User: The target is restriction endonuclease subunit S from Helicobacter pylori, possibly just one domain of it.

Target sequence: MHKIERLLHTLAPKGVEFRKLGEVCDFQKGKSITKKAVTFGKVPVISGGRQPAYYHNEANRSGETIAISSSGVYAGYVSYWDIPVFLADSFSVSPKQKTLMPKYLFHYLTTQQDAIHATKSTGGIPHVYSKHITKFFNPHPTPRNPTRDR

Starting minibinder: MVEEYIERLEKASKKSPEEFERVAEKVVLELLKKFKKGSENEKEEIRVFLMILSEVMSKMARRQ

Here is the predicted structure of the unmutated complex.
Amino acid sequence: MHKIERLLHTLAPKGVEFRKLGEVCDFQKGKSITKKAVTFGKVPVISGGRQPAYYHNEANRSGETIAISSSGVYAGYVSYWDIPVFLADSFSVSPKQKTLMPKYLFHYLTTQQDAIHATKSTGGIPHVYSKHITKFFNPHPTPRNPTRDR
Amino acid sequence: MVEEYIERLEKASKKSPEEFERVAEKVVLELLKKFKKGSENEKEEIRVFLMILSEVMSKMARRQ
Repeated sequence: MHKIERLLHTLAPKGVEFRKLGEVCDFQKGKSITKKAVTFGKVPVISGGRQPAYYHNEANRSGETIAISSSGVYAGYVSYWDIPVFLADSFSVSPKQKTLMPKYLFHYLTTQQDAIHATKSTGGIPHVYSKHITKFFNPHPTPRNPTRDR
Repeated sequence: MVEEYIERLEKASKKSPEEFERVAEKVVLELLKKFKKGSENEKEEIRVFLMILSEVMSKMARRQ
């Protein structure tokens, strides 16, 4: 498309190629935790809802964290955390080797909210699996492209 | 739609990495508002913009 070509010339002058999201990001599952196993603390527990399910005293993520809720009515909900969190019924999406800025990757993923939700299972409790999201194609700047002319 | 945002980023990039980052944050917020009301073509254009910007921002931050 014409407008995409202008974007490529300015932001990605060598052009782009489409790569699977799993090639540029790591997807890492959270850990199961029952309400009885929670020890009260300050760490938000990110599970299937739009809000923290509980607050715990341990974290399993400490840096910029993009979380996707993996089950329930809000399966596929994308959230961003720049404080320590405990991912439970959710998984994180992290750029490989600092190839993408996490805050901007989060914004991109929010534009995929409907597509992510659409990957949910149709039987029983809805569930979003990271393996279906790793297959999303997205543009990336190409390394050297010697055939850029006509 | 995104042409005005590209122009703002081009001007900012010629000034400094810090100005580029400041402008990029504002551009993202404006684009996300437009995304909610956009056609499928406009939505795809914004998605492409945001992914490319994510990589560009990472490269600029690593050079600082």

Expert: Every structure and every effect on binding described here comes from computational prediction rather than laboratory measurement.

User: What happens with L32→Y in the binder's second helix?

Expert: Predicted binding is much weaker. The original leucine rests against the target's H107, whereas the tyrosine variant cannot be placed reliably on the target. The larger, more rigid ring may not fit there. The starting design remains the template on which variants are built.

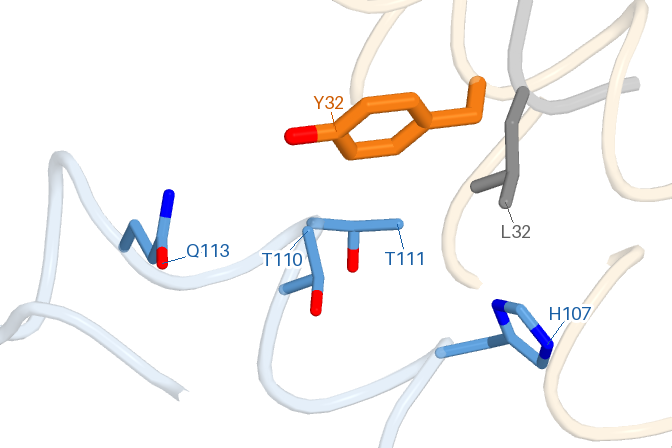
L32→Y near target H107, T110, T111 and Q113, with the old side chain in gray, the new one in orange and target residues in blue. Here and below, any dashes link polar atoms that lie close in one sampled model; some don't hold up in repeat predictions, and the text doesn't count them.

User: What about S54→A, in the third helix?

Expert: This replacement is expected to enhance affinity. Serine lies against target Y104 and hydrogen bonds to the backbone of M101 and L105. Alanine gives up the hydroxyl but keeps the backbone-to-backbone hydrogen bond with M101, touches Y104 and adds L100. Elsewhere, binder V48 picks up target I4. A small nonpolar group seems to suit this hydrophobic spot better than a polar one. The variant becomes the template.

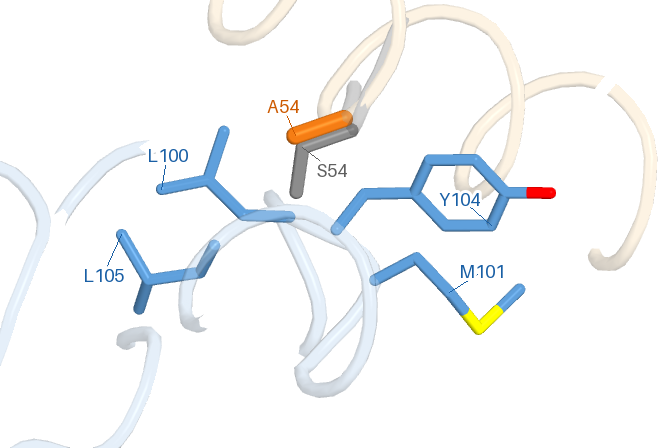
S54→A among target L100, M101, Y104 and L105.

User: And M57→L, further along that helix?

Expert: It is predicted to diminish binding sharply. Methionine reaches both M101 and Y104 on the target, while leucine reaches only Y104. Binder A24 and L53 also lose Y104, and S58 loses M101. The branched side chain probably cannot follow methionine's flexible path, which unsettles its neighbours. M57 stays.

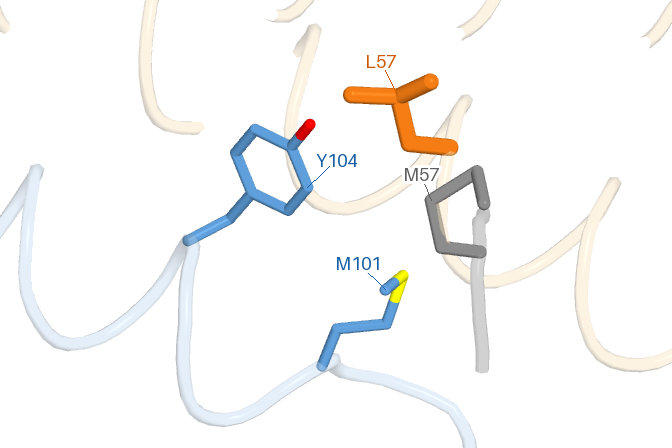
M57→L beside target M101 and Y104.

User: How does M51→F fare?

Expert: Predicted binding is stronger. Methionine, in the third helix, contacts target L100, Y108, N138 and H140. Phenylalanine retains L100 and Y108 and trades the others for P139. A flat, rigid ring plausibly fills the space among leucine, tyrosine and proline more snugly. F51 joins A54 in the template.

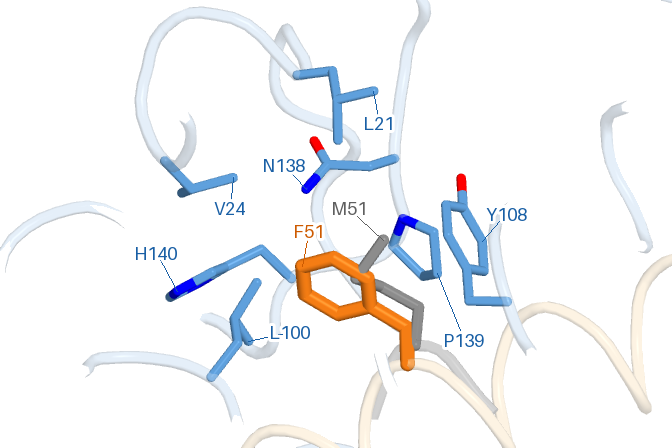
M51→F surrounded by target L21, V24, L100, Y108, N138, P139 and H140.

User: Suppose L32→A, V48→K and V56→I are made together.

Expert: The combination is expected to reduce affinity. Alanine at 32 loses target H107, and lysine at 48 loses valine's contacts with target V16 and P139. Isoleucine at 56 settles against target L7, L8 and L11, which valine only grazes. The lost nonpolar contacts may outweigh that gain, although no single replacement can be blamed. None is kept.

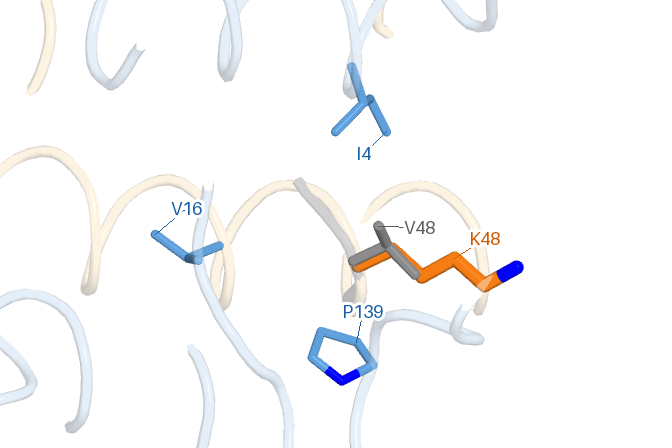
V48→K near target I4, V16 and P139.

User: What does A54→H do?

Expert: It is predicted to diminish binding severely. Alanine nestles against target L100 and Y104, with its backbone bonded to M101, but histidine yields no dependable bound arrangement. The chains approach so closely here that a ring probably has no room. The template keeps alanine.

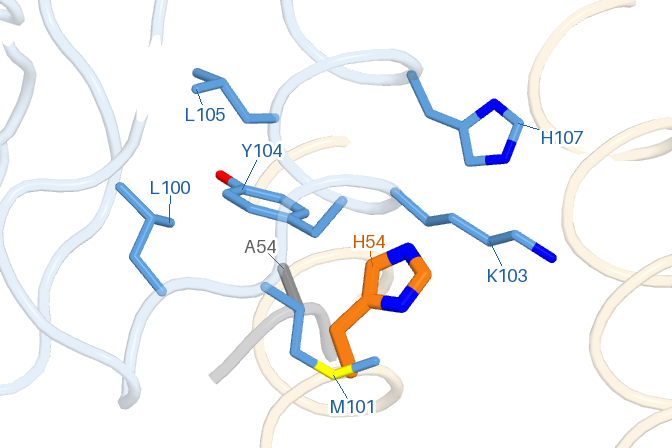
A54→H among target L100, M101, K103, Y104, L105 and H107.

User: Next door, what about E55→L?

Expert: Predicted binding is essentially unchanged. Glutamate touches target L100, and leucine touches both L100 and P141. Exchanging a charge for a hydrophobic group brings no evident benefit, so this position appears tolerant. The template stays as it is.

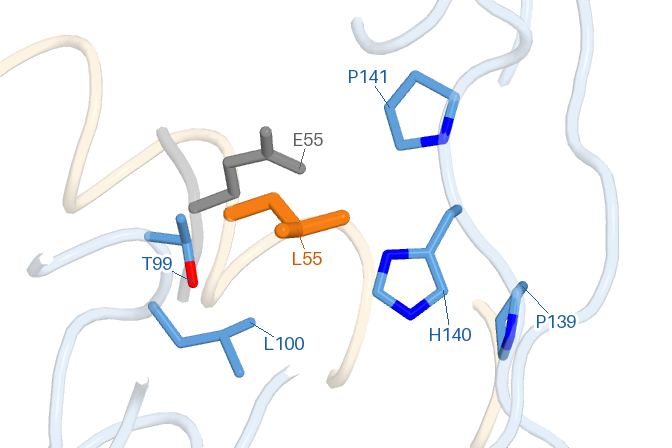
E55→L near target T99, L100, P139, H140 and P141.

User: How about R47→Q, L50→A and R63→Q?

Expert: Together they are expected to reduce affinity greatly, and the model finds no convincing complex. In the template's third helix, R47 lies along target Y108 and T111 and hydrogen bonds to the T111 backbone, while L50 also leans on Y108. R63, in the binder's tail, only brushes target K3. Shortening the side chains around Y108 is the likeliest cause, though the replacements are not separated. All are dropped.

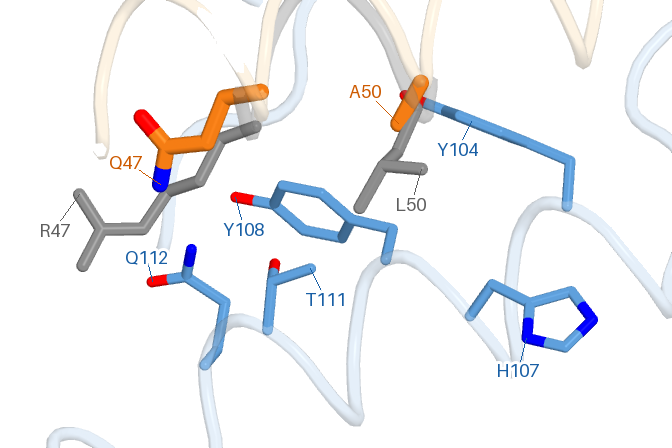
R47→Q and L50→A facing target Y104, H107, Y108, T111 and Q112.

User: Does I52→L make a difference?

Expert: Expected affinity stays about level. Isoleucine, in the third helix, contacts target L8, and leucine extends this to L7, L11 and P139. Either side chain suits such nonpolar surroundings, and the contacts do not explain why the wider reach brings no gain. I52 is retained.

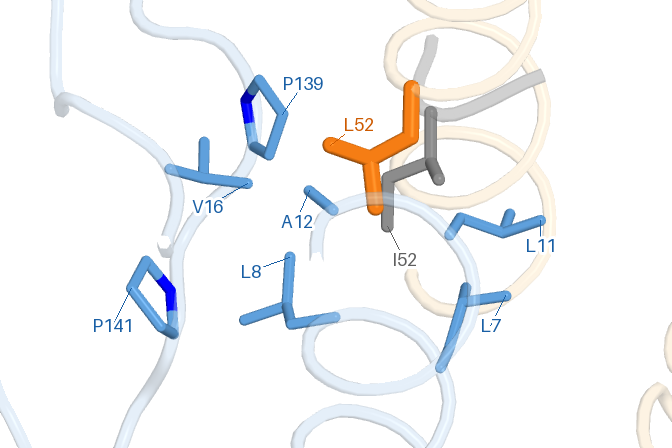
I52→L near target L7, L8, L11, A12, V16, P139 and P141.

User: And K14→D, in the first helix?

Expert: Predicted binding hardly moves. Lysine only skims target H2, and aspartate makes no lasting contact. Reversing a charge at the fringe of the interface apparently costs little. The template is unchanged.

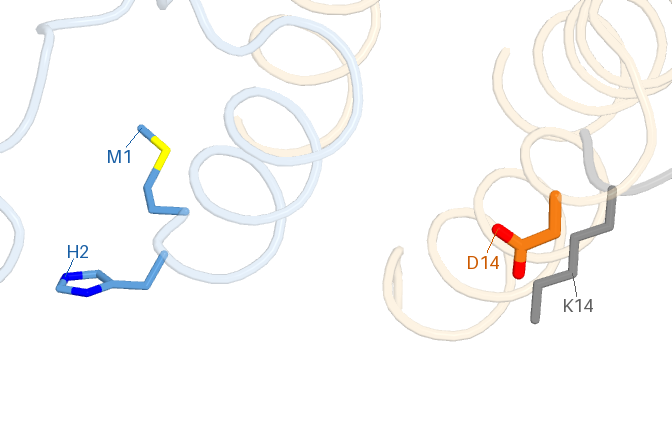
K14→D near target M1 and H2.

User: What follows from E25→R, E44→D and A54→Y?

Expert: This variant is predicted to diminish binding drastically, and its position on the target is uncertain. Binder E25, in the second helix, forms a salt bridge with target K103, which arginine would tend to repel. E44 has no consistent partner. Tyrosine at 54 would crowd the place where alanine meets target L100 and Y104. That agrees with the histidine result, but the charge reversal may contribute too. Nothing is carried forward.

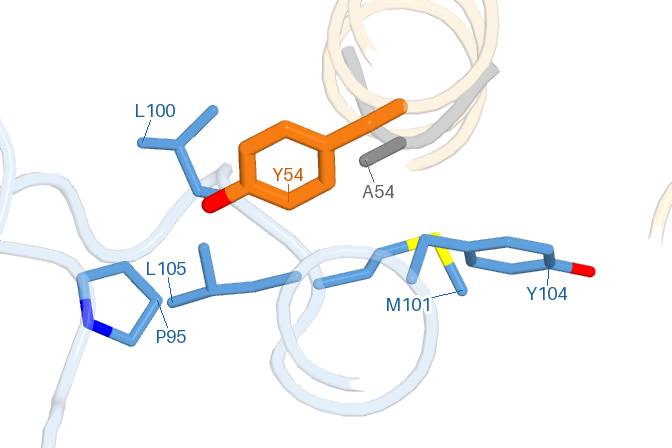
A54→Y among target P95, L100, M101, Y104 and L105.

User: What about F20→E, in the second helix?

Expert: Affinity is predicted to be much the same. Phenylalanine touches target I4, while glutamate has no stable partner, and the binder shifts. Binder V2 now meets target L7, and I6 meets T10 and L11, while I52 loses L8. The new first-helix contacts may offset the losses. The template keeps F20.

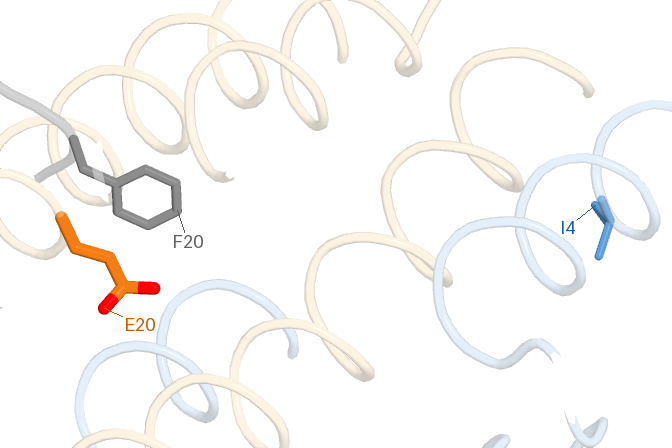
F20→E beside target I4.

User: And V48→H, E55→L and A61→K together?

Expert: These third-helix replacements are predicted to boost binding. Valine at 48 contacts target V16 and P139, whereas histidine spans I4 and P139. Leucine at 55 keeps glutamate's contact with target L100. Lysine at 61 lies against target M101, which alanine scarcely reaches, although binder S58 loses M101.

Since E55→L is neutral alone, the gain may come from the histidine ring or from lysine's long aliphatic stem, but neither is isolated. All three enter the template.

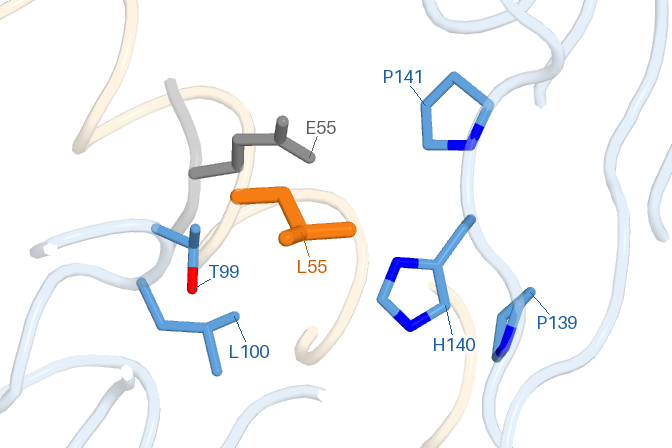
E55→L with target T99, L100, P139, H140 and P141.

User: How do E45→Q, A54→R and R62→L turn out?

Expert: Predicted binding is far weaker, with no trustworthy placement of the binder. E45 and R62, toward opposite ends of the third helix, make only glancing contact with target K3 and K98, respectively. A54 sits tight against target L100, M101 and Y104, so a long, charged arginine there is the main suspect, in line with the other bulky residues at 54. The variant is set aside.

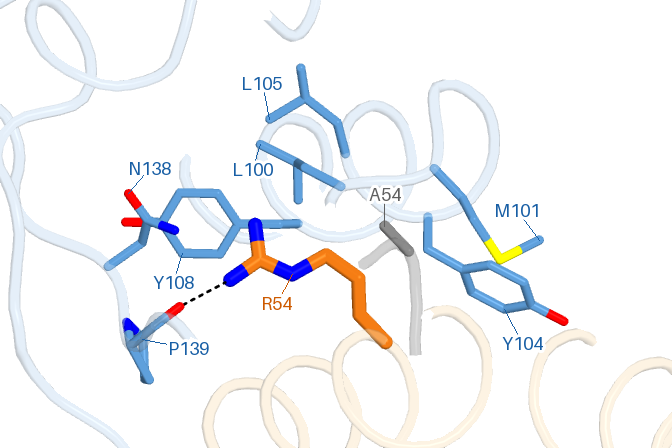
A54→R among target L100, M101, Y104, L105, Y108, N138 and P139.

User: What of A24→P, V28→L and L55→M?

Expert: A large reduction in affinity is expected. In the second helix, position 24 still touches target Y104, and 28 still touches Y104 and H107. Methionine at 55 keeps target L100 and adds H140 and P141. Binder S58 regains target M101, but R47 loses Y108 and I52 loses L8.

These contacts alone hardly explain so large a drop. Proline may distort the helix, or leucine may crowd position 28. The template stands.

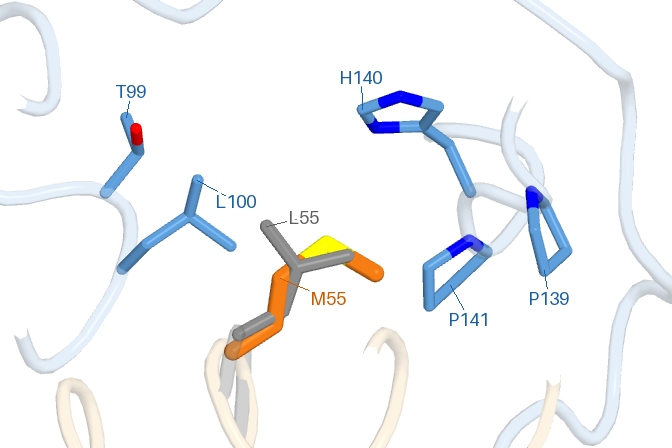
L55→M near target T99, L100, P139, H140 and P141.

User: And F35→P?

Expert: It is predicted to diminish binding heavily. Phenylalanine, late in the second helix, covers target T111, and with proline no credible complex emerges. Proline removes the aromatic surface and cannot donate a helical backbone hydrogen bond, and either loss could matter. F35 stays.

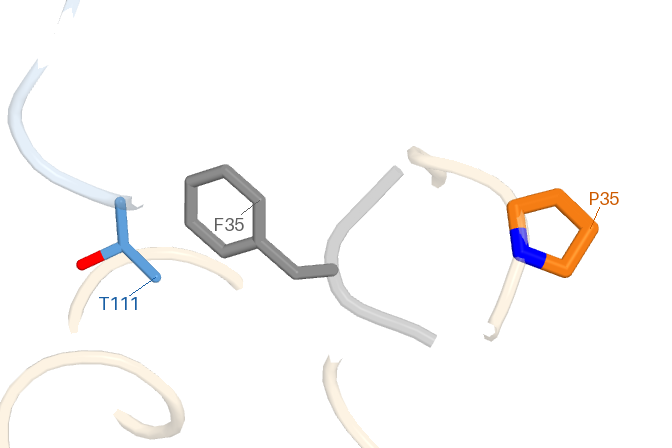
F35→P beside target T111, with the variant overlaid on the template's pose.

User: What happens with L29→M, H48→Q and S58→A?

Expert: Predicted binding is about equal to the template's. Methionine at 29, in the second helix, grazes target H107, where leucine has no regular contact. Glutamine at 48 keeps target P139 and exchanges I4 for F18. Alanine at 58 gives up serine's hydrogen bond to the target's K98 backbone, but keeps L100 and adds T99. These positions may be tolerant, or small gains and losses may cancel. The replacements are not adopted.

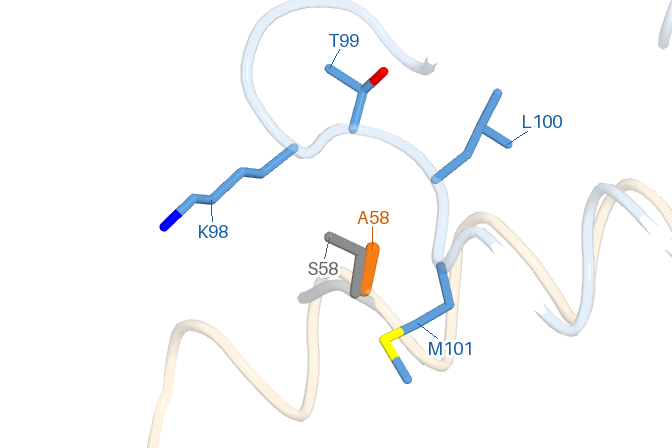
S58→A beside target K98, T99, L100 and M101.

User: Which design is best overall?

Expert: It is the template carrying V48→H, M51→F, S54→A, E55→L and A61→K. Its predicted binding is much stronger than that of the starting design, and its interface is modelled with confidence.

Final sequence: MVEEYIERLEKASKKSPEEFERVAEKVVLELLKKFKKGSENEKEEIRHFLFILALVMSKMKRRQ

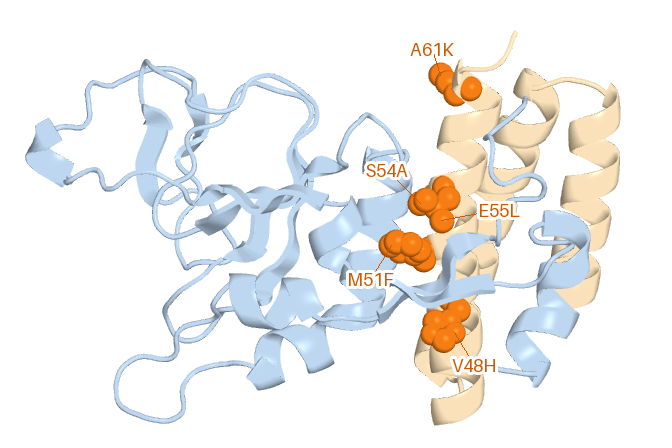
The whole final complex, with the target in pale blue, the binder in pale orange and side chains that differ from the start as orange spheres.

User: What does this target want from a binder?

Expert: The predictions favor a closely fitted, largely nonpolar face against the target's K98–M101 loop and the helix bearing Y104, H107, Y108 and T111. On the binder's third helix, they favor a small alanine at 54, an aromatic ring at 51 and a flexible methionine at 57. The ring reaches target L21, L100, Y108 and N138 in the final complex. On the second helix, they favor leucine at 32 against target H107 and phenylalanine at 35 against T111.

With evidence only from combined replacements, they also support keeping binder R47 and L50 around target Y108, and A24, E25 and V28 beside Y104. The same caution applies to H48 near target P139 and K61 on M101. Binder positions 14, 20, 52 and 55 tolerate the single replacements tried, and extra contacts do not always improve predicted affinity.

The predictions argue against bulky side chains at 54, tyrosine at 32, leucine at 57 and proline within the second helix.